Side-chain replacements at a nanobody interface

The target, an integrase DNA-binding domain-containing protein from an unclassified Magnetospirillum (possibly just one domain of it): MAKKSAHGEAFLTYFHAKRGVLMSCHEDGVTLYRTPFSNGWKLFARKKADWTIEDWKAAKRRSAEQQPWWAREIRTLPSRATLQRWLEDSMCEATCGADVEHDGYGPGGSPSWLLALHLI

The starting binder, a nanobody numbered sequentially along its chain: QVQLVESGGGLAQAGGSLRLSCAASGRIDDDWLFAWFRQPPGKEREFVAAGLWSGDSAYYADSVKGRFTISRDNAKNTVYLQMNSLKPEDTAVYYCAAVDLSYDSPYGVERYWGQGTQVTVSS

Computed backbone of the complex, before any changes:
């Protein structure tokens, strides 16, 4: 069983492609973030008091819908150890799981994880 | 805070060589990735080469494999790009970049950029 965060399960998890960061949005109005370099989920922001929870959740869903198609299914990130191995290898994975060169794209145009995380 | 300064650009003939330097000021730890990018005239910036500050790993864009070599001198806090067998299509402003792989932020990685150095390759 996956452990819940201090804020329960997210109602929305999405990869913010421009930032290269995984976001988790929760029913209590908290947004958490994660990178391959963080140790778990960390606080990013809290809903402002003058927003209703419904409007806030709708705004977060719109943010997720605006991400590129290849980012929509991302729910997990490669570990720091995996990234280190890829940085030492001749190949890595694209976000779709295909083996690619570090600056390459998988079938359908998914970027390598190094490109998606803005490492290169 | 890290600052990067490129040097070594200039004019070269096709088939020639140049060596670019990127001097880093500030603290550089084992968990840093250094990279070279270039921006050809009228085109977007593109990846050229990268390597870890610690270790011997390096990787290259297809267009430069076998011709360019990234290296470093830890004592001088400097990264190099050795460019051999230059072609006119290598003409670009070359940028040094660095990323601290241990840095954690909700805004993503912090990438540091140099000012760029012009490389012009004539036929």
């Amino acid at each position: 069983m996956a452990k819940k965060s201090a804020h329960g399960e997210a109602f929305l998890t999405y990869f913010h492609a421009k930032r290269g960061v995984l976001m988790s949005c929760h029913e209590d109005g908290v947004t958490l973030y994660r990178t391959p370099f963080s140790n778990g989920w960390k606080l990013f922001a809290r809903k402002k008091a003058d927003w209703t929870i419904e409007d806030w959740k709708a705004a977060k869903r719109r943010s997720a819908e605006q991400q590129p198609w290849w980012a929509r299914e991302i729910r997990t990130l490669p570990s720091r150890a995996t990234l280190q191995r890829w940085l030492e290898d001749s190949m890595c994975e694209a976000t779709c799981g295909a083996d690619v060169e570090h600056d390459g794209y998988g079938p359908g145009g998914s970027p390598s994880w190094l490109l998606a995380l803005h490492l290169i | 805070q890290v600052q990067l300064v490129e040097s070594g650009g200039g004019l070269a003939q096709a088939g020639g060589s140049l060596r670019l330097s990127c001097a880093a000021s500030g603290r550089i730890d084992d968990d840093w990735l250094f990279a070279w990018f270039r921006q050809p005239p009228g085109k977007e910036r593109e990846f050229v080469a990268a390597g870890l500050w610690s270790g011997d790993s390096a990787y290259y864009a297809d267009s430069v494999k076998g011709r360019f070599t990234i290296s470093r001198d830890n004592a001088k806090n400097t990264v190099y790009l050795q460019m051999n067998s230059l072609k006119p299509e290598d003409t670009a402003v070359y940028y040094c970049a660095a990323v601290d792989l241990s840095y954690d932020s909700p805004y993503g990685v912090e990438r540091y950029w140099g000012q760029g150095t012009q490389v012009t390759v004539s036929s």

The site includes the target's aromatic Tyr33, Phe37 and Phe44 and its aliphatic Leu87, Leu119 and Ile120, along with charged residues such as Arg19, Lys42, Glu88 and Glu101. The nanobody meets it with all three CDR loops and part of its framework. All structures and binding effects described here are inferred by computation, and none is measured.

Round 1. Tyrosine 107 to lysine alters a CDR3 residue that rests against the target's Arg19 and Phe44. Predicted binding is much weaker, and no reliable bound arrangement emerges. Lysine probably suits this spot poorly because it removes a flat ring and brings positive charge near an arginine.

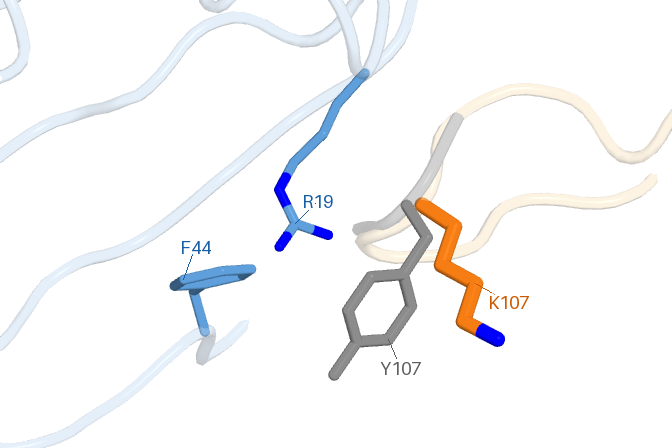
Tyrosine 107 to lysine near target Arg19 and Phe44, with the old side chain gray, the new one orange and the target blue. Dashes in these pictures mark polar contacts in a single prediction; the discussion ignores those that don't recur across predictions.

Round 2. The replacement is aspartate 104 to phenylalanine, in CDR3. The aspartate hydrogen-bonds to target Tyr33 and Thr35, forms a salt bridge with Lys42, and lies against Tyr33, Phe37 and Ser38. The variant scores far below the working design and has no dependable placement. In this background, a ring apparently cannot make up for the lost polar bonds.

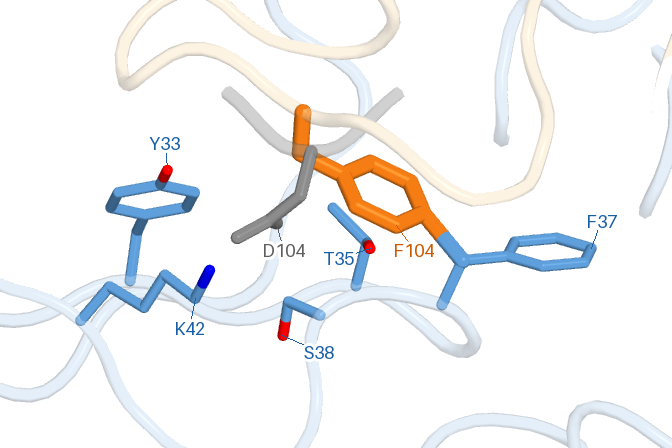
Aspartate 104 to phenylalanine, with target Tyr33, Thr35, Phe37, Ser38 and Lys42.

Round 3. Tyrosine 107 to asparagine again changes the binder's contact with target Arg19 and Phe44. Predicted binding is reduced. The asparagine and the backbone of binder Pro106 both hydrogen-bond to Arg19, but position 107 leaves Phe44, and binder Asp104 stops packing against Tyr33. Here the new bonds seem to be worth less than the lost packing.

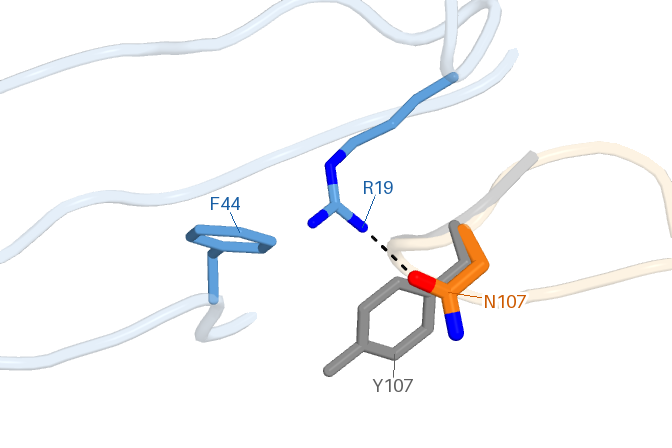
Tyrosine 107 to asparagine beside target Arg19 and Phe44.

Round 4. Aspartate 104 to glycine removes the side chain that bonds to target Tyr33, Thr35 and Lys42. The modelled interface deteriorates sharply, leaving the binder's position uncertain. Glycine offers neither those bonds nor bulk in exchange, and it may also loosen the loop.

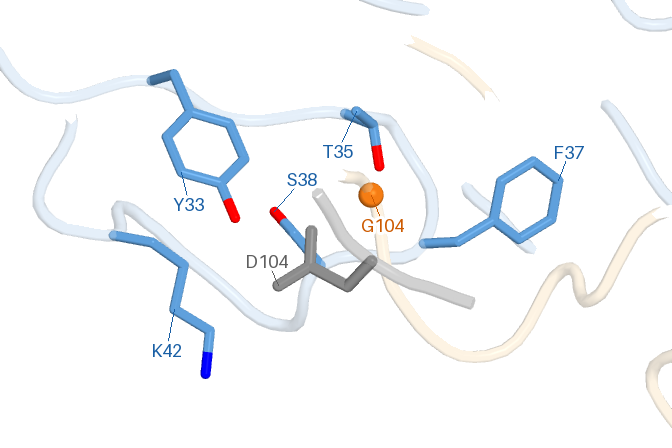
Aspartate 104 to glycine amid target Tyr33, Thr35, Phe37, Ser38 and Lys42.

Round 5. Two CDR3 replacements come together: serine 102 to glutamate and arginine 111 to tyrosine. The serine only grazes target Arg80, while the arginine touches Ile120 and hydrogen-bonds to the backbone of His118 and Ile120. Predicted binding is greatly reduced, with no trustworthy complex. Tyrosine is unlikely to reproduce arginine's backbone bonds, although the glutamate could also be responsible.

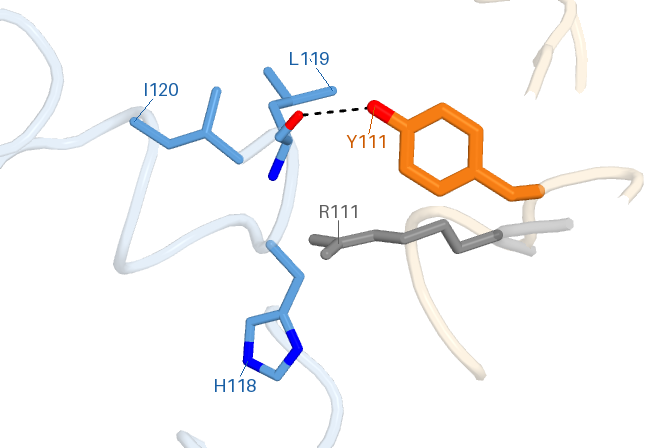
Arginine 111 to tyrosine by target His118, Leu119 and Ile120.

Round 6. Leucine 101 to isoleucine accompanies aspartate 104 to tyrosine. The leucine sits against target Phe37, Leu87 and Leu119, and the aspartate bonds to Tyr33, Thr35 and Lys42. This pair scores well below the working design and finds no settled position. Losing the aspartate may be enough, as in rounds 2 and 4, so the effect of isoleucine's different branching is unknown.

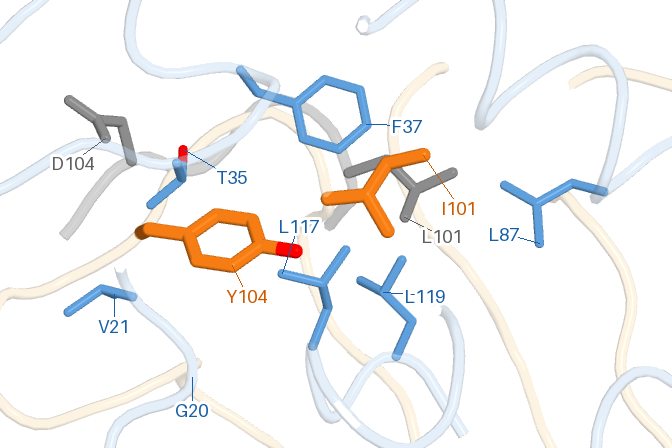
Leucine 101 to isoleucine and aspartate 104 to tyrosine, with target residues including Thr35, Phe37, Leu87 and Leu119.

Round 7. Glycine 55 to lysine, in CDR2, is paired with aspartate 104 to phenylalanine. The glycine has no lasting target contact, whereas the aspartate still makes its polar bonds. Predicted binding is stronger, and both replacements enter the working design. Lys55 lies along target Glu88 and forms a salt bridge with it, while Phe104 packs against Tyr33, Phe37, Ser38 and Lys42. Binder Pro106 gains a backbone bond to Arg19, and Tyr107 leaves Phe44. Only the lysine distinguishes this variant from round 2, so it may steady the complex enough for the ring to settle among aromatic neighbours. It is never tested without Phe104.

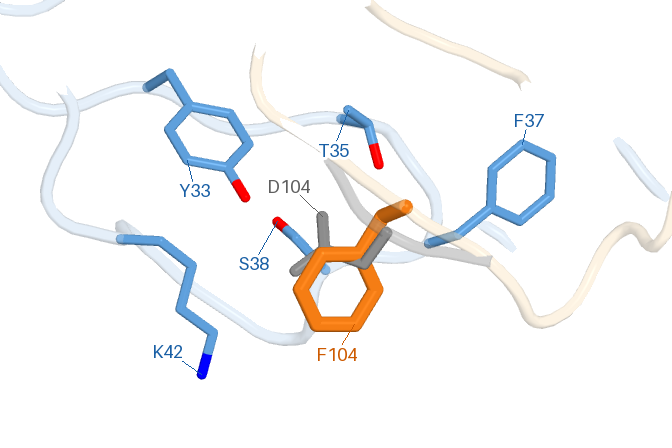
Aspartate 104 to phenylalanine among target Tyr33, Thr35, Phe37, Ser38 and Lys42.

Round 8. Tyrosine 59 to valine shrinks a CDR2 residue touching target Leu87, His102 and Leu114. The modelled interface improves, and the valine is carried forward. It retains Leu87 and His102 but no longer reaches Leu114. Elsewhere, binder Leu52 shifts from Glu88 to Gln84, the backbone of binder Leu101 bonds to Arg80, Tyr107 regains Phe44, and Arg111 stops packing against Ile120. The smaller hydrophobic side chain probably lets the whole binder reseat.

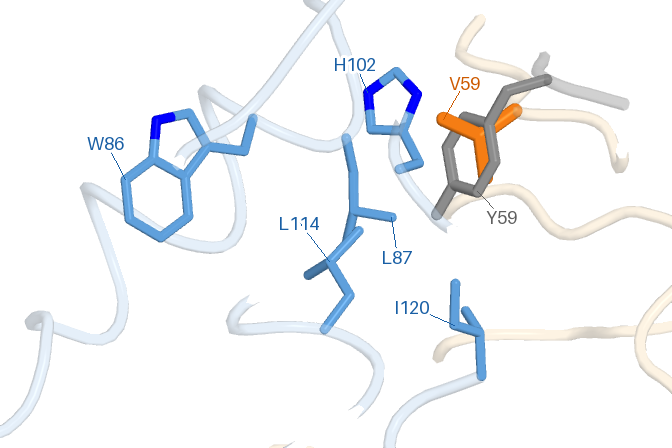
Tyrosine 59 to valine near target Trp86, Leu87, His102, Leu114 and Ile120.

Round 9. The replacements are serine 57 to aspartate and arginine 111 to asparagine. The serine touches target Glu88, and the arginine now bonds to the backbone of His118 and Leu119. Predicted binding is far weaker, and no convincing complex forms. Aspartate may be repelled by Glu88, and asparagine may be too short to reach the backbone; the two effects cannot be separated.

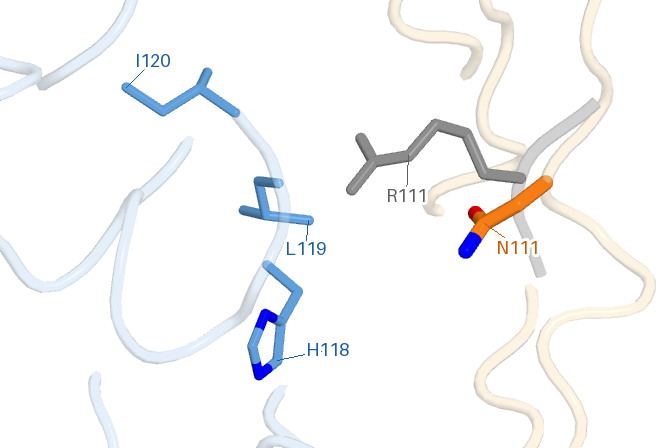
Arginine 111 to asparagine, laid onto the earlier design's pose, with target His118, Leu119 and Ile120.

Round 10. Serine 105 to leucine comes with valine 109 to serine, both in CDR3. Ser105 brushes target Val21, Tyr33 and Thr35, while Val109 rests on His118. The result scores far below the working design. Leu105 takes up contact with Tyr33 as binder Phe104 loses it, and Ser109 holds nothing steadily. Binder Pro106 gains packing against Arg19, but the bond to Arg80 and binder Phe47's contact with Asp103 disappear. Crowding at 105, lost packing at 109, or both could be the cause.

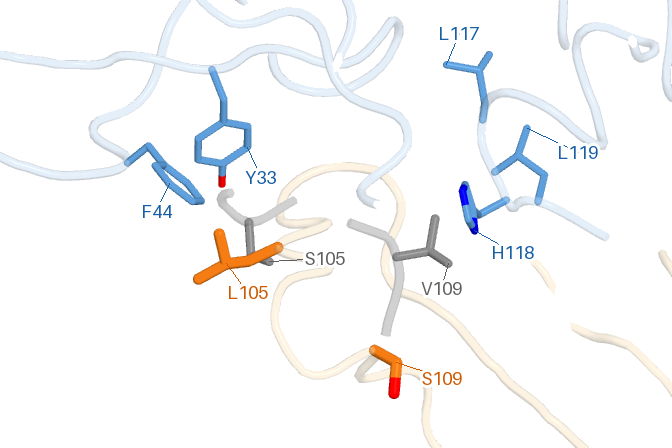
Serine 105 to leucine and valine 109 to serine, with target Tyr33, Phe44, Leu117, His118 and Leu119.

Round 11. Alanine 58 to glycine trims a CDR2 residue that scarcely meets target Leu87. Predicted binding is improved, so the glycine joins the working design. Its contact is just as slight, and binder Lys55 actually loses its salt bridge with Glu88. The contacts do not explain the gain, though added backbone freedom might.

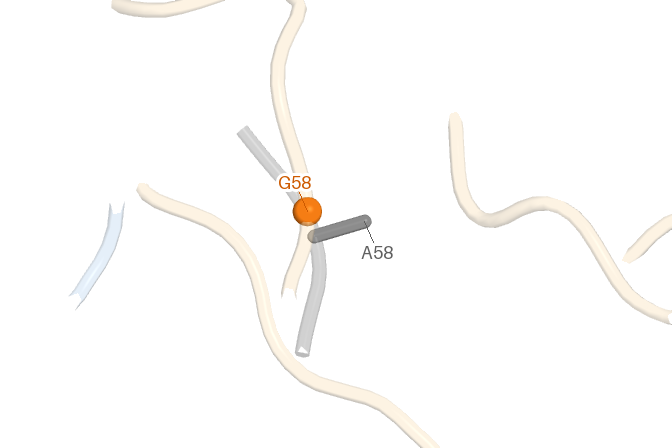
Alanine 58 to glycine, with no target residue close enough to be drawn.

Round 12. Phenylalanine 104 to lysine exchanges the ring lying against target Tyr33, Phe37, Ser38 and Lys42. The modelled interface deteriorates badly. Lys104 makes only a backbone hydrogen bond to Tyr33, and the bond to Arg80 goes, although binder Lys55 recovers its salt bridge. Lost packing and like charge near Lys42 are plausible reasons.

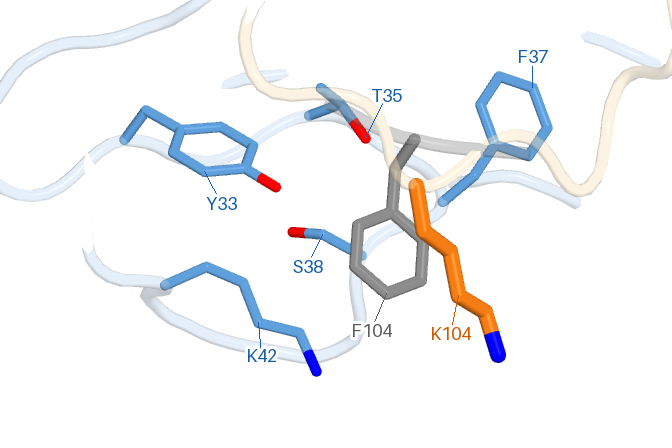
Phenylalanine 104 to lysine, with target Tyr33, Thr35, Phe37, Ser38 and Lys42.

Round 13. Tryptophan 32 to tyrosine, in CDR1, is combined with tyrosine 107 to asparagine. The tryptophan has no persistent target contact, and Tyr107 touches target Arg19 and Phe44. Predicted binding is essentially unchanged, and neither replacement is kept. Tyr32 also makes no steady contact, while Asn107 again bonds to Arg19. The contrast with round 3 could reflect Tyr32 or the replacements adopted since then.

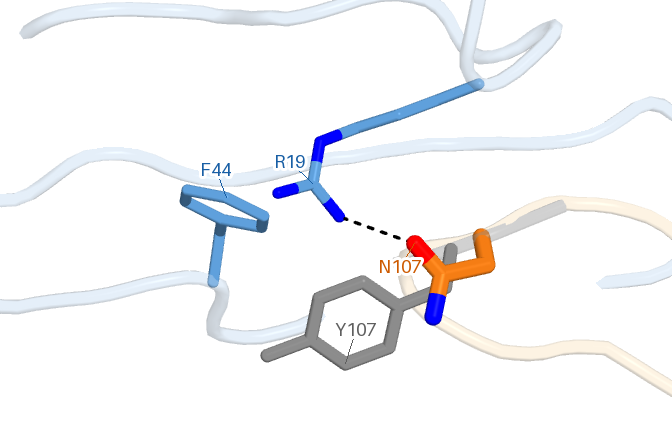
Tyrosine 107 to asparagine, with target Arg19 and Phe44.

Round 14. Leucine 101 to histidine changes a residue that touches target Phe37 and bonds through its backbone to Arg80. Predicted binding is much reduced, with no reliable docking. A rigid, polar ring probably fits this greasy spot less well than leucine.

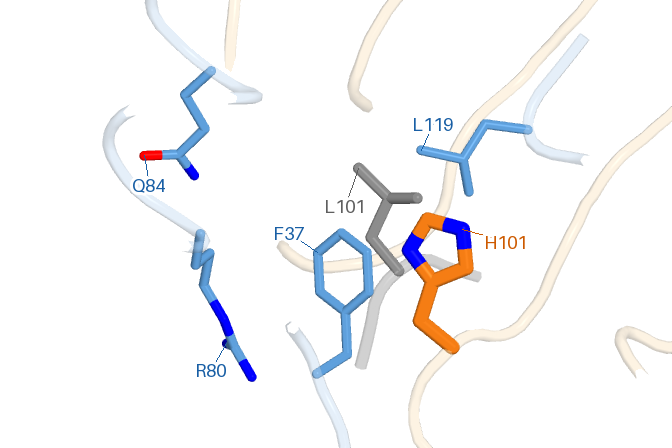
Leucine 101 to histidine among target Phe37, Arg80, Gln84 and Leu119.

Round 15. Leucine 52 to glycine removes a CDR2 side chain resting on target Gln84 and Leu87. The variant scores far below the working design. Gly52 makes no lasting contact, and binder Lys55 leaves Glu88. Binder Trp53 moves against Leu87, but apparently cannot stand in for the leucine.

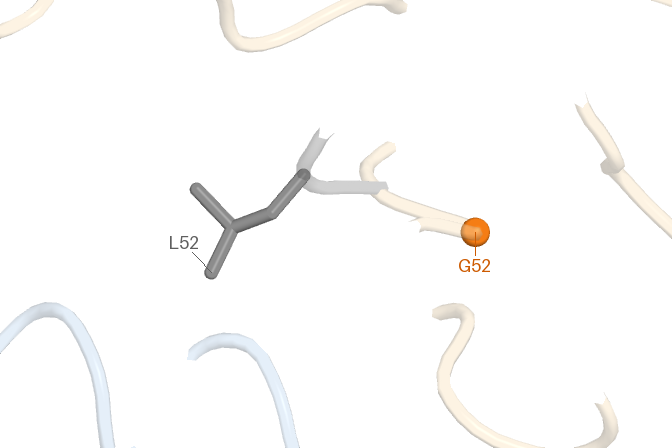
Leucine 52 to glycine, with the old binder laid onto the new pose and no target residue close enough to be drawn.

The best design overall is that of round 11, carrying Lys55, Gly58, Val59 and Phe104: QVQLVESGGGLAQAGGSLRLSCAASGRIDDDWLFAWFRQPPGKEREFVAAGLWSKDSGVYADSVKGRFTISRDNAKNTVYLQMNSLKPEDTAVYYCAAVDLSYFSPYGVERYWGQGTQVTVSS

Its predicted binding is much stronger than that of the starting nanobody, and its interface is modelled with confidence.

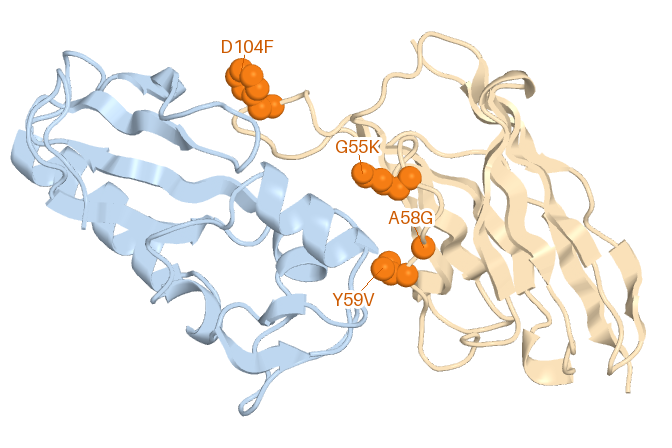
The final complex, with the target pale blue, the binder pale orange and side chains that differ from the start as orange spheres.

For this target, the predictions favor hydrophobic packing supported by a few polar links. Around target Leu87, they favor leucine at binder position 52 and compact valine at 59, with glycine at 58. At target Phe37, they favor leucine at 101 and phenylalanine at 104, the latter provided that lysine 55 is present to face Glu88. Tyrosine 107 covers target Arg19 and Phe44, though asparagine is tolerated in one setting. Valine 109 and arginine 111 seem worth keeping against the target's C-terminal end, but both were replaced only in pairs. Binder Leu33, Phe37, Phe47 and Pro106 add packing, and Asp31 and Lys65 form salt bridges with target Arg80 and Glu101, all without being tested. The predictions disfavor lysine at 104 or 107, histidine at 101, and glycine at 52 or 104, replacements that strip away packing or bring positive charge near one of the target's own.